# Mutating an antibody Fv against a UspA domain-containing protein

The site on this UspA domain-containing protein poses a mixed chemical problem. Acidic side chains, which are costly to strip of water, lie among small nonpolar patches on helices and beside strand backbone available for hydrogen bonding. A binder has to accommodate all three.

Target sequence: MHYFAGTASVHTTAAICDYLDERATATDTVTVVAVTPPGDPTARRDAQEALNVAPVRLATVGEINTELREDDGEPAEVLLETAAAADVDELVIASVDGISNESAAVGSTAHAVLEAATLPVVVVPGPEL

Starting Fv: VH: QVQLVQSGAEVKKPGASVKVSCKASGYILLFEPIHWVRQAPGQGLEWMGRILLVGNGIKYAPRLQDRVTMTRDTSTSTVYMELSSLRSEDTAVYYCARGLGFESMTYWGQGTTVTVSS VL: DVVMTQSPLSLPVTLGQPASISCKSSQSLLNPFGKNRLHWFQQRPGQSPRRLIYKASKRASGVPDRFSGSGSGTDFTLKISRVEAEDVGVYYCMQGLQLPYTFGQGTRLEIK

Predicted starting complex, target first:
Amino acid sequence: MHYFAGTASVHTTAAICDYLDERATATDTVTVVAVTPPGDPTARRDAQEALNVAPVRLATVGEINTELREDDGEPAEVLLETAAAADVDELVIASVDGISNESAAVGSTAHAVLEAATLPVVVVPGPEL
Amino acid sequence: QVQLVQSGAEVKKPGASVKVSCKASGYILLFEPIHWVRQAPGQGLEWMGRILLVGNGIKYAPRLQDRVTMTRDTSTSTVYMELSSLRSEDTAVYYCARGLGFESMTYWGQGTTVTVSS
Amino acid sequence: DVVMTQSPLSLPVTLGQPASISCKSSQSLLNPFGKNRLHWFQQRPGQSPRRLIYKASKRASGVPDRFSGSGSGTDFTLKISRVEAEDVGVYYCMQGLQLPYTFGQGTRLEIK
Repeated sequence: MHYFAGTASVHTTAAICDYLDERATATDTVTVVAVTPPGDPTARRDAQEALNVAPVRLATVGEINTELREDDGEPAEVLLETAAAADVDELVIASVDGISNESAAVGSTAHAVLEAATLPVVVVPGPEL
Repeated sequence: QVQLVQSGAEVKKPGASVKVSCKASGYILLFEPIHWVRQAPGQGLEWMGRILLVGNGIKYAPRLQDRVTMTRDTSTSTVYMELSSLRSEDTAVYYCARGLGFESMTYWGQGTTVTVSS
Repeated sequence: DVVMTQSPLSLPVTLGQPASISCKSSQSLLNPFGKNRLHWFQQRPGQSPRRLIYKASKRASGVPDRFSGSGSGTDFTLKISRVEAEDVGVYYCMQGLQLPYTFGQGTRLEIK
């Protein structure tokens, strides 16, 4: 299986890794992507910190890849295009990216992915307050 | 700065095969496709397919899928396009190009001239 | 396959005058996010193609502001506000919505 995940925060990556740690094995590939606006050093730094969580938490997966994409497109569009290009089996996202006091809310990226996806999507719960 | 450097010109006979290389340097996105596009003399552009440097993600144009093979060497950041059973109409300049999304085909190689003549 | 049709195929222009190139697709190029997956390329004589415009209207880095793109769905236009000698070449539209990606026939721009 090739699992593909989108993240923008350390907390979201940790939630995604908790899901994948129970499913992905030494014969599987995991790719984690963060999407940031071009020319935003703070967003780039935060995204890289988020990506750095995955190799540490998923060290037993057969192949782990991380990539930061600077793109002026919407994050959902970039994630779906990248997933299609890599011909992945499953897309994993959080219901919200970051901390929310509205526990039932679905973030705009998750909503857009679910409306446009043509592959299996798993939505993990976002971080709790 | 991104650069794509292709292998040199080739002269082939009909029925042979050709393998063209494209080496990516500079900032490299491993899950960004490298596309192959060809241009026959005096003609327009034809997309042949794409390949990722890592993972699975090879797609061929249906018209060429029986004769084209794309491979990669991730240790050298190089992709290859092999076209078999060459015909005179395969005479063209072959380009590699990289990009995904709004960056699609932003960077082009210098082109490789393949001449197929009896 | 999505068919891309350019007009005119040959475009002689006087230096300093505007130029306009039409590109029509056989089906809509809007993706689910409302973005037009239509791109324009320039190929100067003896050179590799160079991207000018992406997503119908966005100028690529390093492209002069005399180049602009417009249109949506199936009808697209590339405009050059004042043609310069360095603009000689062939211009292609390309759809990037579905595989196989397909190009228009090209428009040869020449100085009269």

All structures and binding outcomes described here came from computation, and none was measured. HC and LC mark the binder's heavy and light chains, and residues without a prefix belong to the target. Numbering is sequential along each chain and follows no antibody scheme. Each mutant was built from and compared with the reference, the best design at that point.

## 1. HC R50Y and HC L52V

HC R50Y with HC L52V, both in CDR-H2, outperformed the starting design in silico. The arginine had rested against A85, whereas the tyrosine only grazed A84 and A85. The smaller valine met A85 where leucine had met A86, and HC Y27 gained a hydrogen bond to the L68 backbone. Removing a charge beside these helical alanines may have helped, but neither mutation was tested alone. This mutant became the reference.

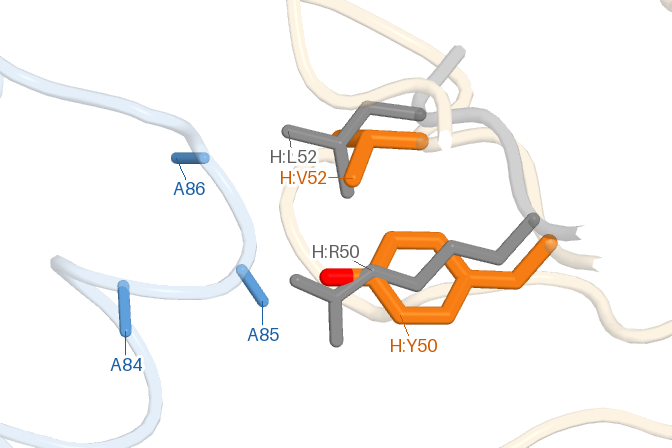
HC R50Y and HC L52V beside A84, A85 and A86, with old side chains gray, new ones orange and target residues blue. Dashes in these pictures mark polar contacts in a single prediction; the description keeps to bonds found in a majority of the models.

## 2. LC Y54N

The framework mutation LC Y54N was predicted to destabilize the complex and was discarded. Tyrosine had hydrogen-bonded to the loop residue D72, while the shorter asparagine made no lasting target contact. New contacts from HC Y50 to A85 and between the HC G57 and A86 backbones did not compensate. The cost could have come from losing the bond or the ring.

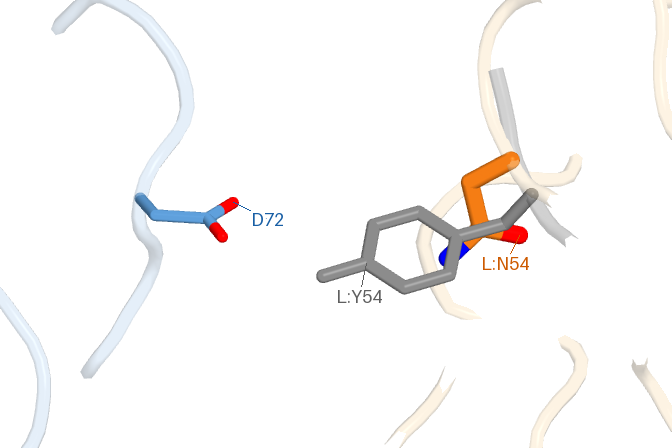
LC Y54N shown with D72.

## 3. HC E32T and LC F33L

Combining HC E32T with LC F33L gave a mutant that underperformed in silico, so neither was kept. In CDR-H1, threonine hydrogen-bonded to R69, which glutamate had only brushed. In CDR-L1, phenylalanine had covered A76, E77, L80 and A116; leucine lost A76 and L80 but reached A112. Poorer coverage of this helical patch may have outweighed the gains, although removing the glutamate could also have contributed.

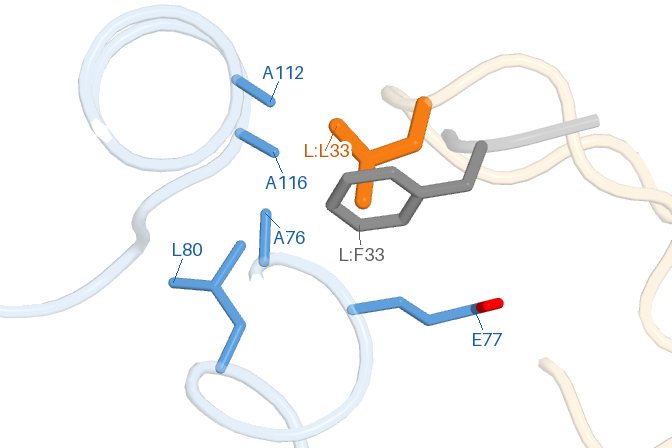
LC F33L among A76, E77, L80, A112 and A116.

## 4. LC F33M

LC F33M was predicted to destabilize the complex greatly and was rejected. Methionine retained A76, E77 and A116 but lost L80, while LC K55 gained a salt bridge to E77. This single mutation suggested that a flexible chain was a poor substitute for a broad, rigid ring that reached L80.

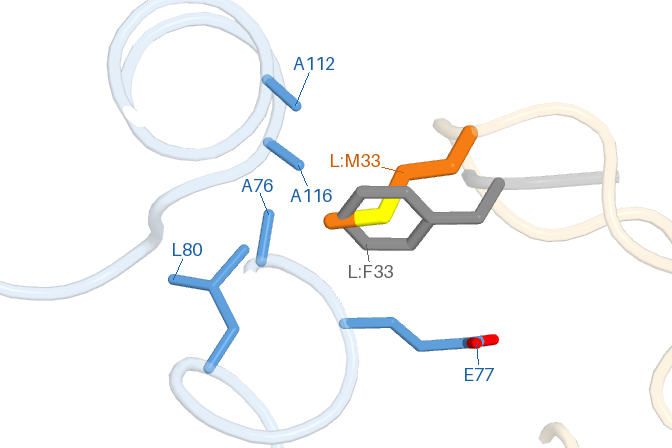
LC F33M among A76, E77, L80, A112 and A116.

## 5. HC V54K

HC V54K, in CDR-H2, was predicted to stabilize the complex and entered the reference. Valine had scarcely reached E63. Lysine formed a salt bridge with it and a hydrogen bond to N65, and HC Y50 settled against A85. A long side chain ending in a positive charge probably suited this acidic, polar stretch of strand.

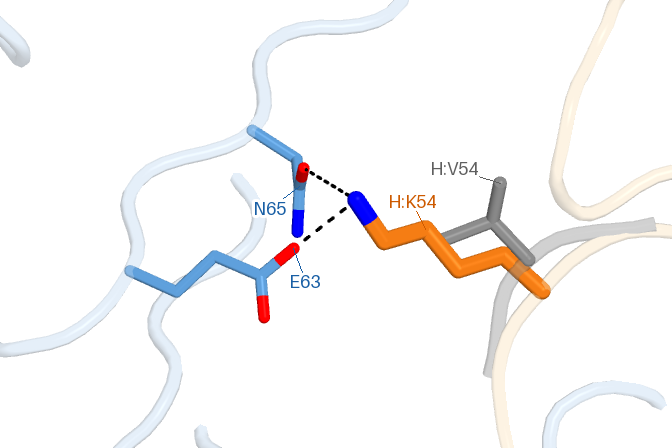
HC V54K beside E63 and N65.

## 6. HC M105K

The CDR-H3 mutant HC M105K outperformed the reference in silico and replaced it. Neither methionine nor lysine held a persistent target contact. The neighboring HC S104 gained a backbone hydrogen bond to D71, while LC K35 lost its salt bridge to E74. Any benefit was presumably indirect, perhaps through loop shape or longer-range attraction to the acidic surface.

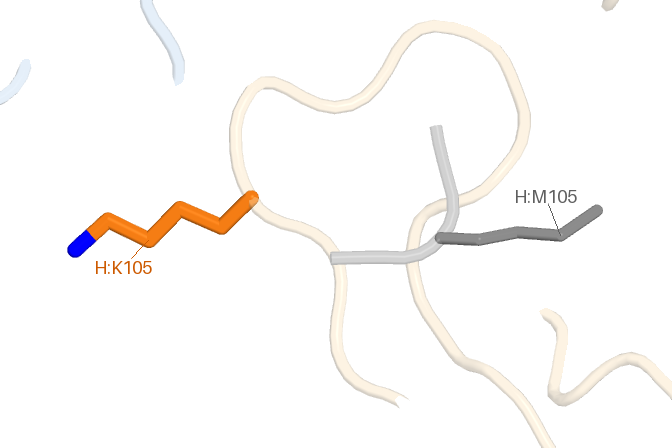
HC M105K, with the old binder overlaid on the new pose and no target residue near enough to draw.

## 7. LC K55H

LC K55H, in CDR-L2, left predicted stability about the same and was not adopted. Lysine's salt bridge to E77 disappeared, and histidine found no steady partner. LC K35 formed its own bridge to E77, which may have offset the loss.

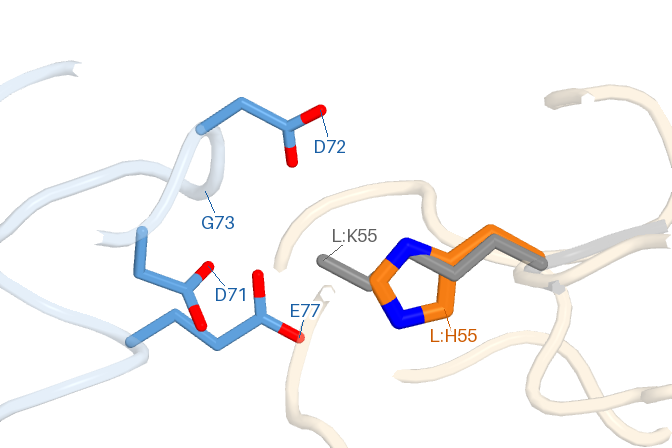
LC K55H with D71, D72, G73 and E77.

## 8. HC G57Q and LC N31R

HC G57Q together with LC N31R underperformed by a wide margin in silico, and both were dropped. In CDR-H2, glutamine lay against A85 and D87, which glycine had only skimmed. In CDR-L1, arginine lost asparagine's hydrogen bond to E77 and made no stable replacement. LC F33 also lost A76 and E77, and HC F31 lost the target's H2. The bulky arginine may have disturbed CDR-L1 despite its complementary charge, but the two mutations were not separated.

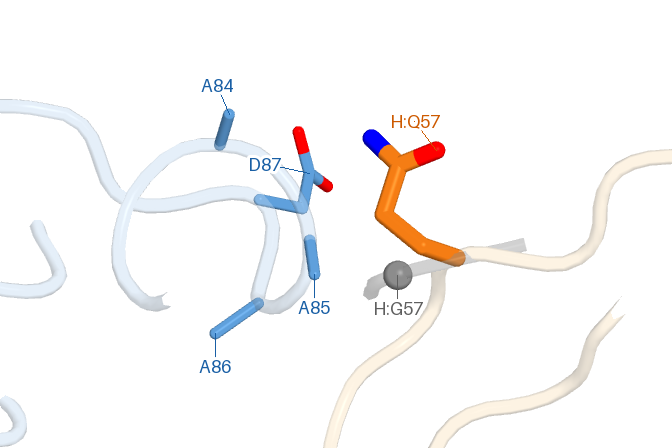
HC G57Q beside A84, A85, A86 and D87.

## 9. HC Y50M and HC F102L

Pairing HC Y50M with HC F102L was predicted to destabilize the complex, so the reference stood. Methionine preserved the contact with A85. In CDR-H3, phenylalanine had spanned V78 and E81, whereas leucine reached only E81. Both mutations removed an aromatic ring, and the penalty could not be assigned to either.

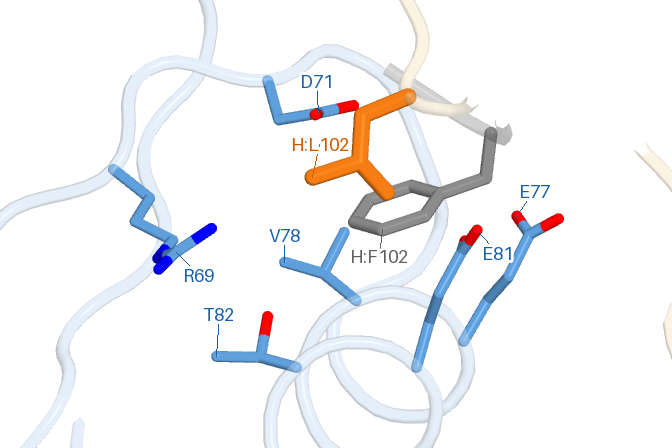
HC F102L with R69, D71, E77, V78, E81 and T82.

## 10. LC Y54H

LC Y54H performed on a par with the reference in silico and was not retained. Histidine gave up tyrosine's hydrogen bond and close contact with D72. Because asparagine had also lost D72 and had underperformed, an aromatic ring may have mattered more here than the bond.

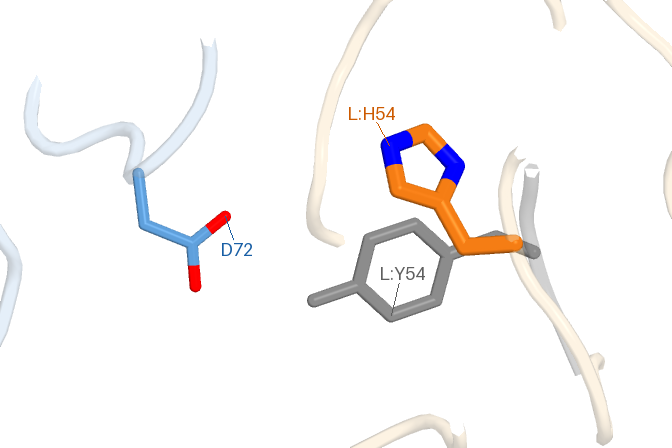
LC Y54H shown with D72.

## 11. HC L29V and HC F31I

The CDR-H1 double mutant HC L29V with HC F31I underperformed in silico and was set aside. Valine kept E67 but lost R69. Phenylalanine had contacted H2, T31, N65 and A86 and made a backbone hydrogen bond to E67; isoleucine lay against F4, T31, E67 and T82 without that bond. HC S104 also lost its backbone bond to D71. The smaller, β-branched residues may have shifted the loop along the target strand, though their individual effects were unresolved.

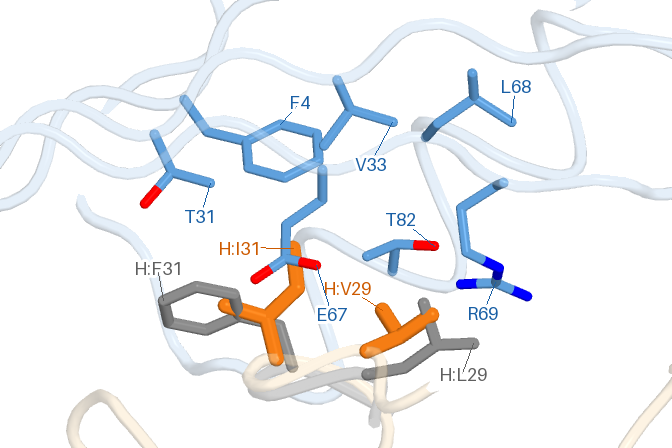
HC L29V and HC F31I with F4, T31, V33, E67, L68, R69 and T82.

## 12. LC K58Y

Predicted stability hardly changed with LC K58Y, in CDR-L2, and the lysine stayed. Tyrosine made no regular contact in place of the salt bridge to D72, and LC Y54 also let go of D72. Either these interactions contributed little, or gains elsewhere, including HC F31 against F4 and HC F102 against T82, balanced them.

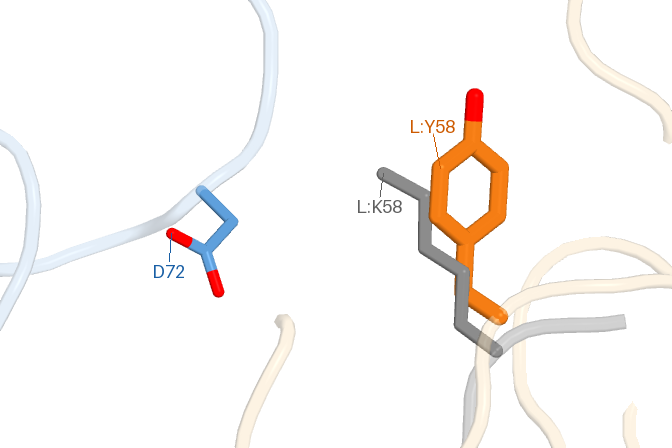
LC K58Y shown with D72.

## 13. HC P33V and LC K55Q

HC P33V with LC K55Q roughly matched the reference in silico, and neither was carried forward. In CDR-H1, valine loosened proline's contact with A85, while HC V52 moved against that alanine. Glutamine reduced the salt bridge with E77 to a glancing contact, again suggesting that the charge of LC K55 was dispensable.

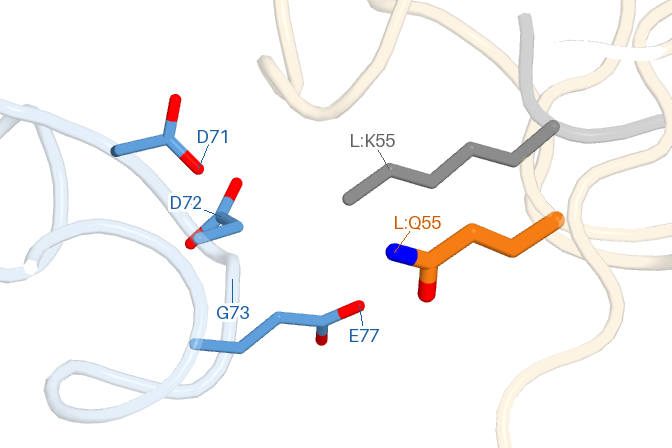
LC K55Q with D71, D72, G73 and E77.

## 14. LC K55N

LC K55N was predicted to be about neutral and was not kept. Asparagine lost the E77 salt bridge and had no consistent target contact. LC K35 did not step in this time, so a simpler reading of all three substitutions was that the bridge added little, perhaps because LC R37 already paired with E77.

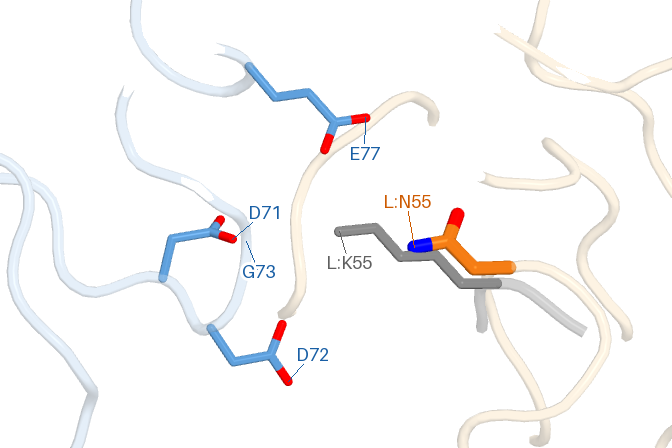
LC K55N with D71, D72, G73 and E77.

## 15. HC Y50H and HC F102G

HC Y50H combined with HC F102G came out about level in silico, leaving the reference unchanged. Histidine maintained contact with A85, and glycine lost both V78 and E81. Gains included HC V52 against A86 and a salt bridge from LC K35 to E74. Loss of V78 alone therefore seemed an unlikely explanation for mutant 9. A ring at HC position 50 may have mattered, but the contacts did not settle this.

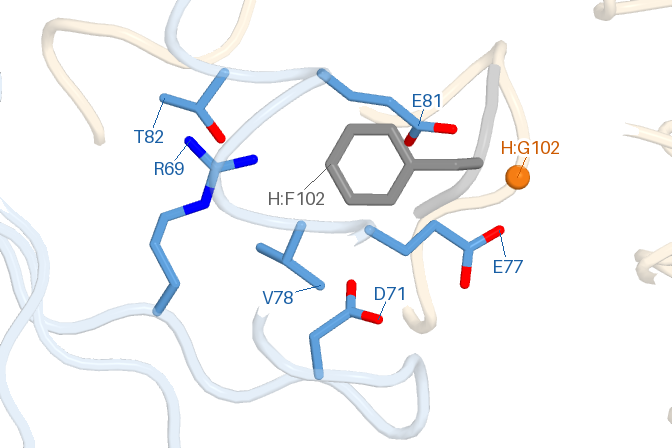
HC F102G with R69, D71, E77, V78, E81 and T82.

## The resulting design

Mutant 6 was the best overall, carrying HC R50Y, HC L52V, HC V54K and HC M105K. It far outperformed the starting design in silico, and its interface was predicted with confidence.

Final Fv: VH: QVQLVQSGAEVKKPGASVKVSCKASGYILLFEPIHWVRQAPGQGLEWMGYIVLKGNGIKYAPRLQDRVTMTRDTSTSTVYMELSSLRSEDTAVYYCARGLGFESKTYWGQGTTVTVSS VL: DVVMTQSPLSLPVTLGQPASISCKSSQSLLNPFGKNRLHWFQQRPGQSPRRLIYKASKRASGVPDRFSGSGSGTDFTLKISRVEAEDVGVYYCMQGLQLPYTFGQGTRLEIK

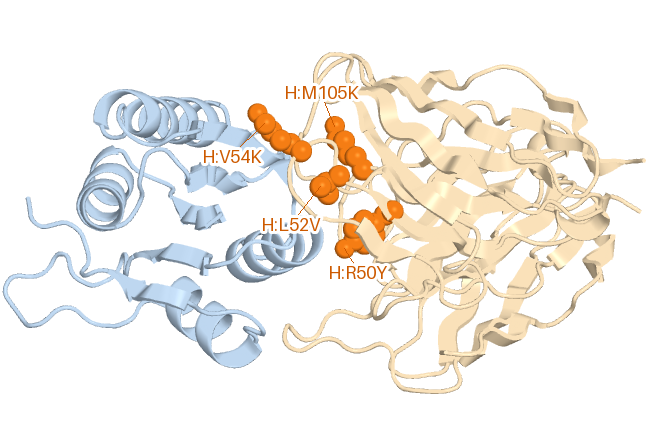
The final complex, with the target pale blue, the binder pale orange and side chains that differ from the start as orange spheres.

## What the target wants from a binder

The predictions favored phenylalanine at LC position 33, covering A76, E77, L80 and A116, with LC N31 hydrogen-bonded to E77 and LC R37 paired with E77 and E81. Along the strand, they favored keeping HC L29 and HC F31 in a loop that made backbone hydrogen bonds to E67. Lysine was preferred at HC position 54, facing E63 and N65, and at HC position 105, without steady contact. More tentatively, rings suited LC position 54 and HC position 50, the latter alongside HC V52.

The predictions argued against aliphatic replacements for LC F33, asparagine at LC position 54, and the combinations HC L29V with HC F31I, HC G57Q with LC N31R, and HC Y50M with HC F102L. Positive charge was favored only in particular places: despite the site's acidity, the salt bridge from either LC K55 or LC K58 could be removed at little predicted cost.